# Nanobody substitutions at the ACP4 interface

A histidine set among arginines distinguished the site on the target, human testicular acid phosphatase (ACP4). The binder was a 120-residue nanobody, numbered sequentially rather than by an antibody scheme. All structures and outcomes were computational predictions, untested by experiment.

Target sequence: LPEGPLVFVALVFRHGDRAPLASYPMDPHKEVASTLWPRGLGQLTTEGVRQQLELGRFLRSRYEAFLSPEYRREEVYIRSTDFDRTLESAQANLAGLFPEAAPGSPEARWRPIPVHTVPVAEDKLLRFPMRSCPRYHELLREATEAAEYQEALEGWTGFLSRLENFTGLSLVGEPLRRAWKVLDTLMCQQAHGLPLPAWASPDVLRTLAQISALDIGAHVGPPRAAEKAQLTGGILLNAILANFSRVQRLGLPLKMVMYSAHDSTLLALQGALGLYDGHTPPYAACLGFEFRKHLGNPAKDGGNVTVSLFYRNDSAHLPLPLSLPGCPAPCPLGRFYQLTAPARPPAHGVSCHGPYEAAIPPAPVVP

Starting nanobody: ELQLVESGGGLVQAGGSLTVSCAASGDEFSYYEMGWSRQAPGKERELVAEIYRGGSTYYADTVKGRFTISRDNAKNTLYLQMNSLKPEDTAMYYCAAGYEGSSSDEWDHWGQGTQVTVSG

Here is the predicted structure of the unmutated complex.
Amino acid sequence: LPEGPLVFVALVFRHGDRAPLASYPMDPHKEVASTLWPRGLGQLTTEGVRQQLELGRFLRSRYEAFLSPEYRREEVYIRSTDFDRTLESAQANLAGLFPEAAPGSPEARWRPIPVHTVPVAEDKLLRFPMRSCPRYHELLREATEAAEYQEALEGWTGFLSRLENFTGLSLVGEPLRRAWKVLDTLMCQQAHGLPLPAWASPDVLRTLAQISALDIGAHVGPPRAAEKAQLTGGILLNAILANFSRVQRLGLPLKMVMYSAHDSTLLALQGALGLYDGHTPPYAACLGFEFRKHLGNPAKDGGNVTVSLFYRNDSAHLPLPLSLPGCPAPCPLGRFYQLTAPARPPAHGVSCHGPYEAAIPPAPVVP
Amino acid sequence: ELQLVESGGGLVQAGGSLTVSCAASGDEFSYYEMGWSRQAPGKERELVAEIYRGGSTYYADTVKGRFTISRDNAKNTLYLQMNSLKPEDTAMYYCAAGYEGSSSDEWDHWGQGTQVTVSG
């Protein structure tokens, strides 16, 4: 089945390699952190810049026939969360995607490319719903109170106790998320050639990854995965579809929208698509939405447009083609709308304060 | 690891003002997103205010316009200025810290709390 030409692309990608977000008390590399991480904790590293430049070059090659190598503001829109690492990642990506506009070109050819952002507290599009969404917290509590989650947590009691001893980090409160912080520190250090502590064996790292996967599954998966998505990744998915709908309806020149964000953004979007694969998106991972005309077939649903997905999670390999459950690629746009509808916010919106009647049990009613 | 200690709670008349503080130690304060939550008797803990590394803030609708969150990274201290206090603001107020850049819906560190009682 031949695919027709591209007409619109949406890209969501994680920032590049960064310094650890935090250190744990007994971290053997803590004393030399200013030497190891000269830009500071949580900041994009030189490797992170390289990864994003590489991603941009991959995108340049992939879209050579679709997107001019010259940046045109009416054709491309770039939005980032308001973090140094995501803003810098967007700039490095754009240097690869539009090399003539990159810094270092002669001044007559160099052209700054705007990266749009909003304040962190206001970013409901790219930030996984935060502490300001009580309804999401109710849904998460349901998942974490489930027997399966509690049984896994109990099964790791011994491991978590040893982790406290090795790290000096208290795990009181939310032990699984705090365990993730240890994993993050270890992975960042390993990626930069630092020796891991003797206690951080492959078995320990595997257990930390299992803990992370359980916690992510509670955040984006069942129970009530679709309702969780309506408050999170479904918002972004709706925006992607709405941008294409506007382009198509109004004949706009917009060809590409790019979102520079976080692993949690990609996880939430994967959750909304039913495509979470059990793994955390690596640095510079990119999920792409490709809208194409469907040659020779006037489809009833969504005209002659199909949607194909790809996931680039390893620069050493070709991007993975993805398909929605129930719609093999290339998915007709109408079917794509239909299958994703439960995970997208309804037209009347969704409330972070929950369904009004369901949030508080009513007083008993005697017939 | 980061340690958080609240102070400044007490009894105050309705319409009055009070500042609660949170002293941080044991880690680099400036790397954390910070916030205040409160828990009234018989109710679930609720978010009151947040302040991010870049200085942007969030306020719950119930306190917007009356409360001001601020931080002093040089003193490793988080503040909540509470004005026009109402009896409904009576609660244990908790300082909390979270690592930046995550869509985490939980805080990583909590203080022990300071009681604020608004009489009426």

Initially, CDR3 reached target R85, H262 and S264, while binder E33, L47, E50 and W107 gathered around target R131. Each trial was compared with the working design, the best obtained up to that point.

## CDR3 and the histidine pocket

Trial 1 changed D to Q at position 105 and W to E at position 107. The aspartate had contacted target Y136, H137 and H219, and the tryptophan had rested against target R131. The variant ranked far worse and was dropped. It could not be placed reliably on the target, so contacts offered no explanation. Losing the charge at 105, the ring at 107 or both may have been responsible.

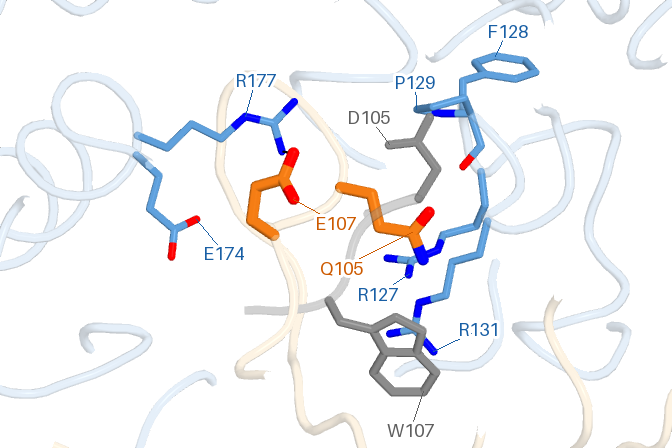
D to Q at position 105 and W to E at position 107 near target R127, R131 and R177, with the old binder laid onto the new pose, old side chains gray, new ones orange and target residues blue. Dashes in these pictures mark polar contacts in a single prediction; some don't hold up in repeat predictions, and the text doesn't count them.

Trial 2 changed S to E at position 102 and W to F at position 107. The serine had only grazed target R127 and S264, while the tryptophan lay against target R131. The pair was predicted to improve binding and entered the working design. Binder E102 formed salt bridges with target R14 and R18 and a hydrogen bond with H15, and binder F107 kept the R131 contact. A carboxylate plausibly suited this basic pocket despite nearby target D263, although neither substitution was tested alone.

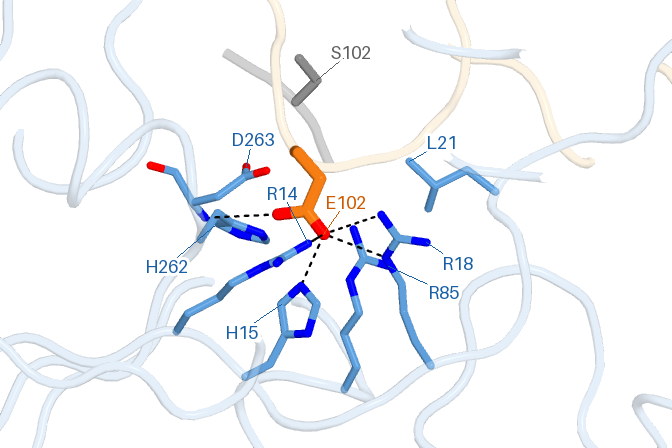
S to E at position 102, with target R14, H15, R18 and D263.

In trial 3, the substitution was D to E at position 105, where the aspartate now touched target M130, paired with R177 and hydrogen-bonded to H219. The ranking was essentially unchanged, and aspartate stayed. Glutamate reached the same partners and preserved the salt bridge, suggesting that either length of acid fitted.

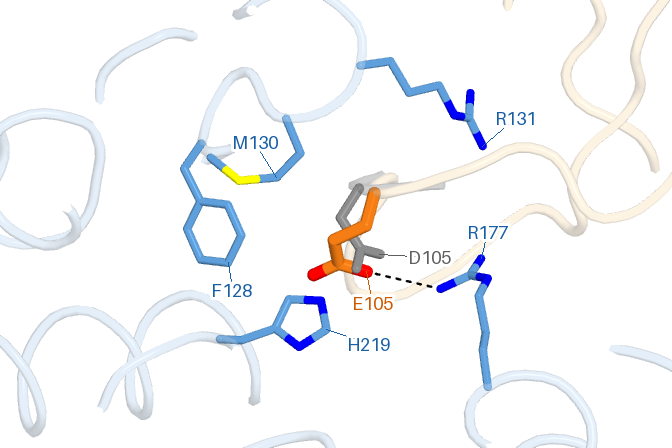
D to E at position 105, with target M130, R177 and H219.

Trial 4 combined S to L at position 56, in CDR2, with E to L at position 100, in CDR3. The serine had hydrogen-bonded to the backbone of target A121, and the glutamate had lain against target F83. This design scored far below the working design and was discarded. No dependable pose emerged, leaving the cause unresolved, though leucine could not have reproduced the serine's side-chain hydrogen bond.

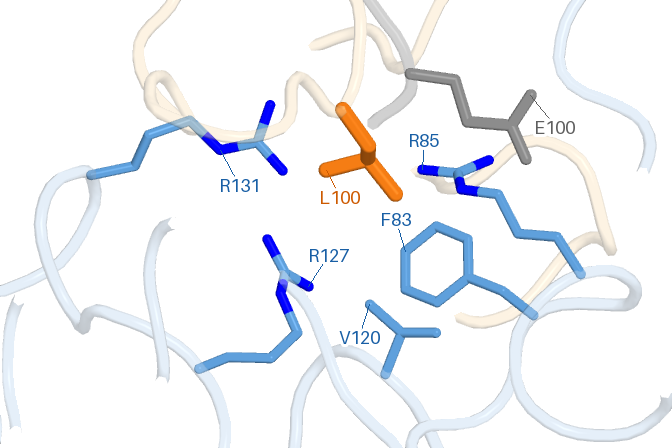
E to L at position 100, with target F83, R85 and V120.

## The helical wall and the flanking loops

Trial 5 changed S to Y at position 103, a CDR3 residue in marginal contact with target S264. The substitution was computed to be neutral and was not retained. Tyrosine lay against target W180, I216 and H219 and hydrogen-bonded to D215, while binder E102 lost its packing against target H15. That loss may have offset the added contacts.

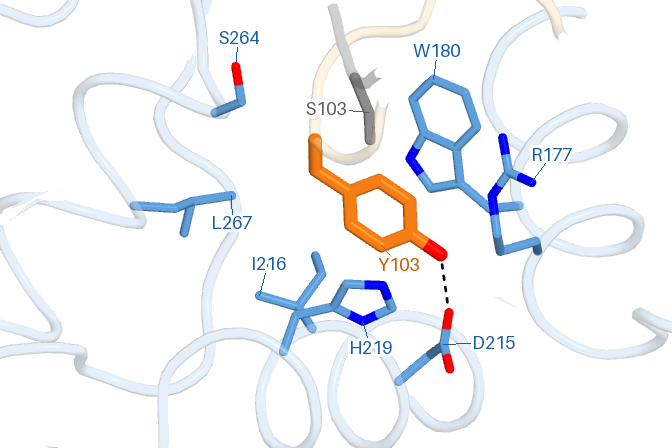
S to Y at position 103, with target W180, D215, I216 and H219.

Trial 6 changed D to S at position 27, Y to W at position 58, S to Y at position 103 and S to F at position 104. Binder D27 in CDR1 and S104 in CDR3 had lacked steady partners, Y58 in CDR2 had touched target S132, and S103 had brushed target S264. The combination was superior by the score and became the working design.

Binder F104 settled against target F128, I216, H219, V220, S264 and L267, while Y103 again engaged target W180 and D215. Contacts at binder positions 27 and 58 were unchanged. Covering a largely hydrophobic wall with F104 was a likely source of the gain, but its contribution was not isolated.

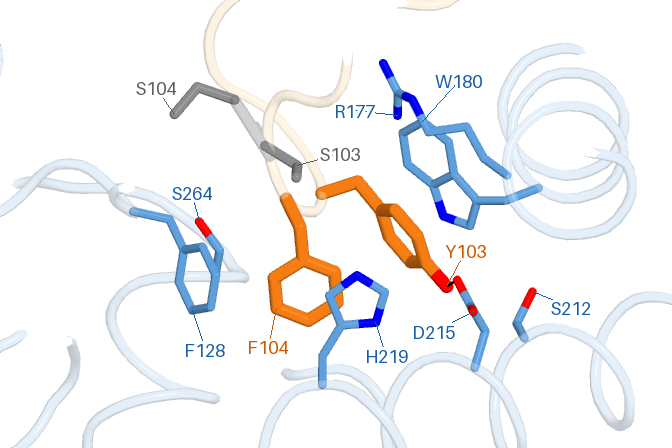
S to Y at position 103 and S to F at position 104, with target F128, W180, D215 and H219.

Trial 7 paired R to S at position 53, in CDR2, with D to E at position 105. The arginine had skimmed target L41 and Q43. The aspartate now formed a salt bridge with target R127 and a backbone hydrogen bond with R131. The variant ranked level with the working design and was set aside. Binder S53 had no steady partner and E105 kept the aspartate's interactions, which probably explained the tie.

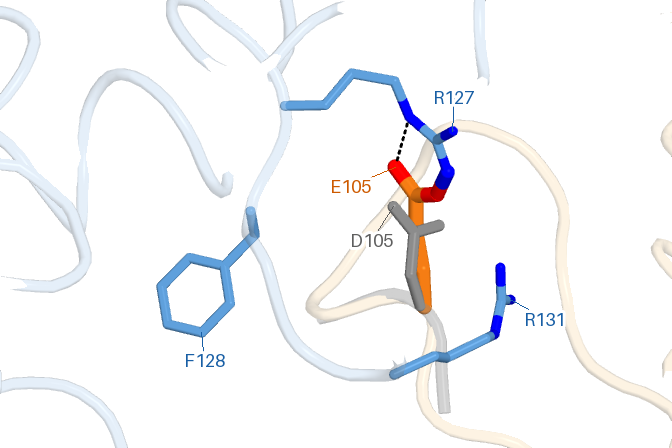
D to E at position 105, with target R127, F128 and R131.

Trial 8 introduced E to W at position 33, T to L at position 57 and F to V at position 104. The CDR1 glutamate had formed salt bridges with target R127 and R131, the CDR2 threonine had grazed target A121, and the phenylalanine had covered the hydrophobic wall. Together they were predicted to impair binding and were not kept. Binder W33 touched the arginines without pairing with their charges, L57 remained marginal, and V104 reached only target H219. Lost salt bridges, reduced packing or both could have accounted for the decline.

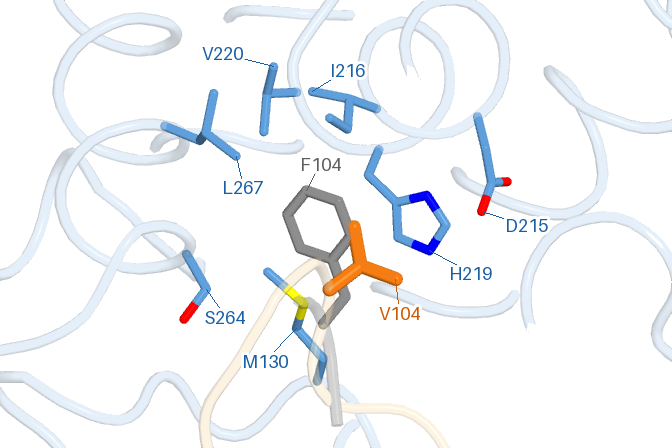
F to V at position 104, with target I216, H219, V220 and L267.

Trial 9 changed E to T at position 28, R to S at position 53 and F to W at position 104. Binder E28, in CDR1, had lightly touched target S23 and L41, R53 had skimmed target L41 and Q43, and F104 had lain along the wall. The score hardly moved, and the working design stood. Binder T28 and S53 made no steady contacts. W104 covered much the same surface and added hydrogen bonds to target H219 and, through its backbone, R177. Either large ring apparently sufficed.

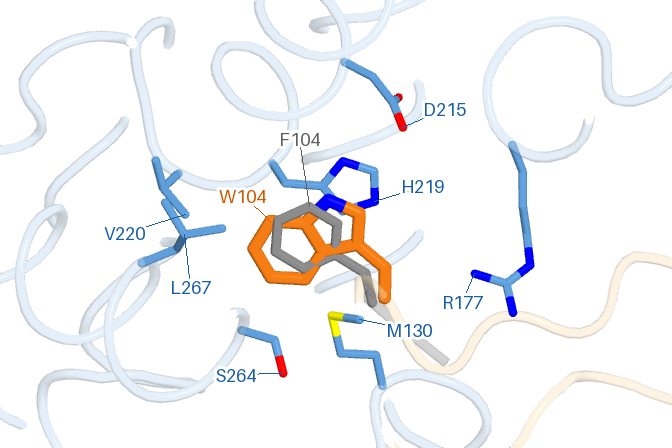
F to W at position 104, with target M130, R177, H219 and V220.

Trial 10 tested only E to T at position 28 and R to S at position 53, both originally in slight contact with target L41. This variant also ranked about the same and was not adopted. Neither new residue engaged the target steadily, suggesting that these peripheral side chains contributed little.

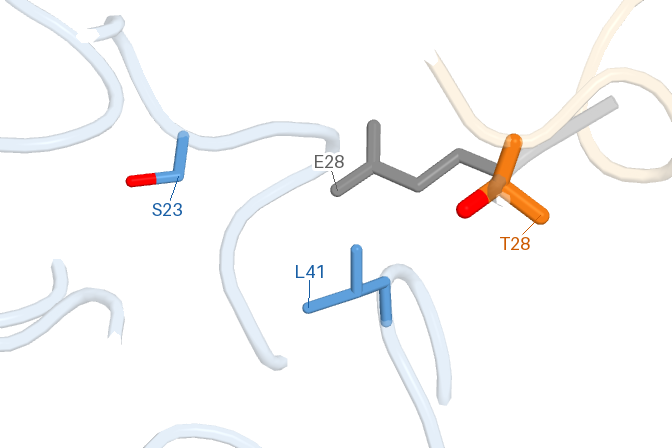
E to T at position 28, with target S23 and L41.

## The CDR3 base and the charged rim

Trial 11 combined R to S at position 53, G to T at position 98, F to W at position 104 and D to E at position 105. The arginine had brushed target L41 and Q43, and the glycine target R131. The phenylalanine had occupied the wall, and the aspartate had paired with target R127. The result scored slightly above the working design and replaced it.

Binder T98 and W104 both hydrogen-bonded to target R177, the latter through its backbone. Binder E105 retained the salt bridge, and S53 had no steady partner. The other substitutions had appeared in neutral trials, making T98 a plausible contributor, although the small gain may have required the combination.

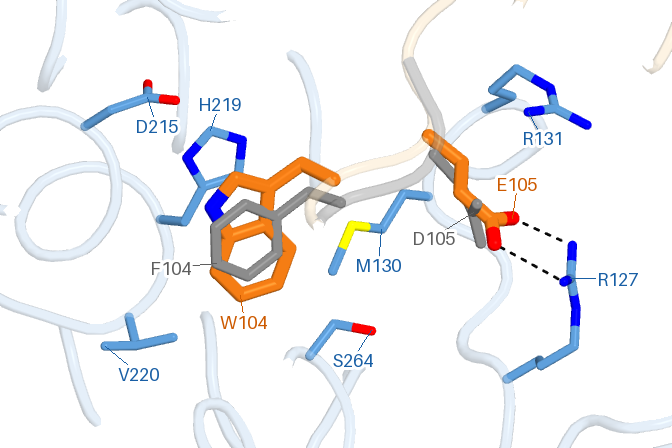
F to W at position 104 and D to E at position 105, with target R127, M130, R131 and H219.

Trial 12 changed H to D at position 109, where histidine had made glancing contact with target R178 and K181. No appreciable change in binding was predicted, and histidine stayed. Aspartate formed a salt bridge with target R178, while binder G101 exchanged its backbone hydrogen bonds to target R85 and H262 for bonding to R127. The cost of removing water from the new ion pair may have cancelled its benefit.

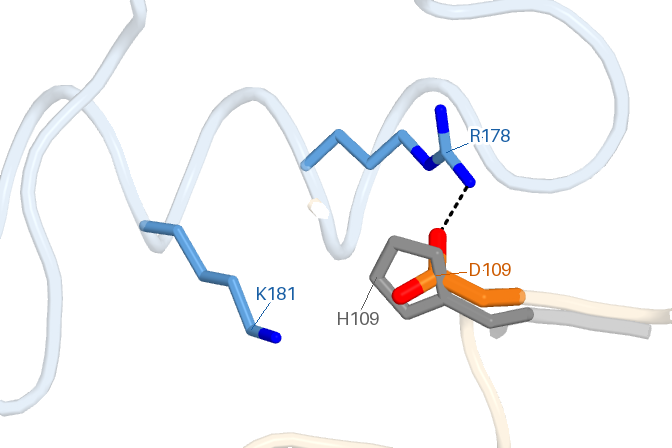
H to D at position 109, with target R178 and K181.

Trial 13 examined E to T at position 28 alone, where glutamate by then had no consistent partner. The two designs were comparable by the score, so glutamate remained. Threonine likewise made no steady contact, consistent with a position at the edge of the interface.

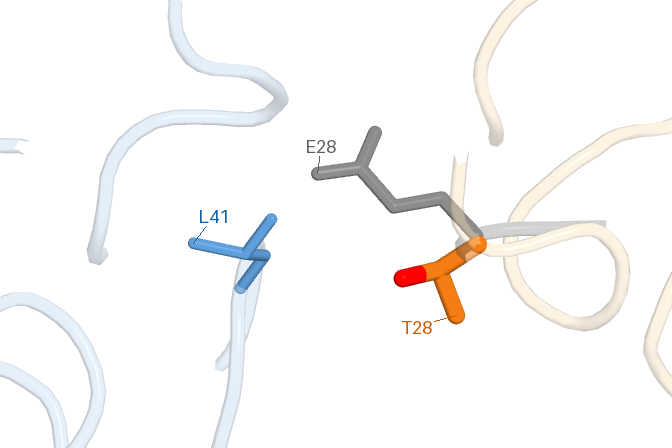
E to T at position 28, with target L41.

Trial 14 changed Y to T at position 31, E to D at position 106 and D to I at position 108. The CDR1 tyrosine had rested on target L41, the glutamate's backbone had hydrogen-bonded to target R177, and the aspartate had formed salt bridges with target R177 and K181. The set was computed to be unfavorable and was dropped. Binder T31 lost the L41 contact, D106 touched target M130 but approached the like-charged E174, and I108 kept its packing without the salt bridges. Any of these changes could have contributed.

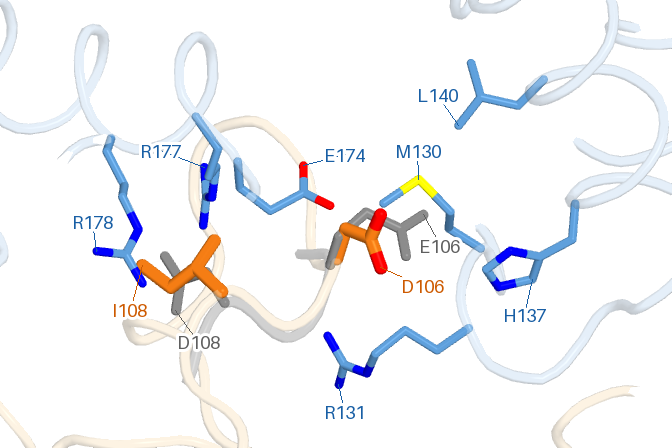
D to I at position 108 and E to D at position 106, with target M130, E174, R177 and R178.

## The whole interface

The best design came from trial 11 and ranked far better than the starting nanobody, with a confidently predicted interface. Its new residues were S27, S53, W58, T98, E102, Y103, W104, E105 and F107.

Final nanobody: ELQLVESGGGLVQAGGSLTVSCAASGSEFSYYEMGWSRQAPGKERELVAEIYSGGSTWYADTVKGRFTISRDNAKNTLYLQMNSLKPEDTAMYYCAATYEGEYWEEFDHWGQGTQVTVSG

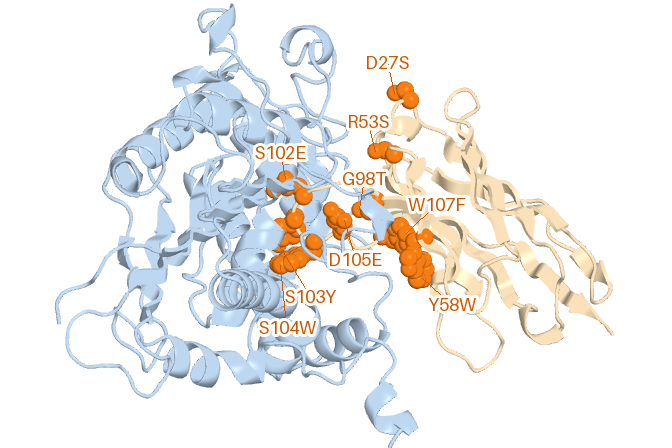
The final complex, with the target pale blue, the binder pale orange and side chains that differ from the start as orange spheres.

Overall, the predictions favored an acidic binder with an aromatic CDR3 core, although every gain came from combined substitutions. Glutamate at binder position 102 met target R14, H15, R18 and R85, while acids at binder positions 33, 50, 105 and 108 matched target R127, R131, R177 and K181. Either D or E served at 105. A large ring at 104, F or W, covered the hydrophobic wall beside binder Y103, which was neutral alone. Aromatics at 31 and 107 rested on target L41 and R131, and threonine at 98 offered a hydrogen bond to target R177.

The substitutions tried at binder positions 28, 53 and 109 appeared to matter little. The predictions disfavored combinations that removed the acid at 33, 100, 105 or 108. These also replaced the ring at 31, 104 or 107, or the serine at 56, so the modelled results supported preserving both the charges and those neighboring contacts.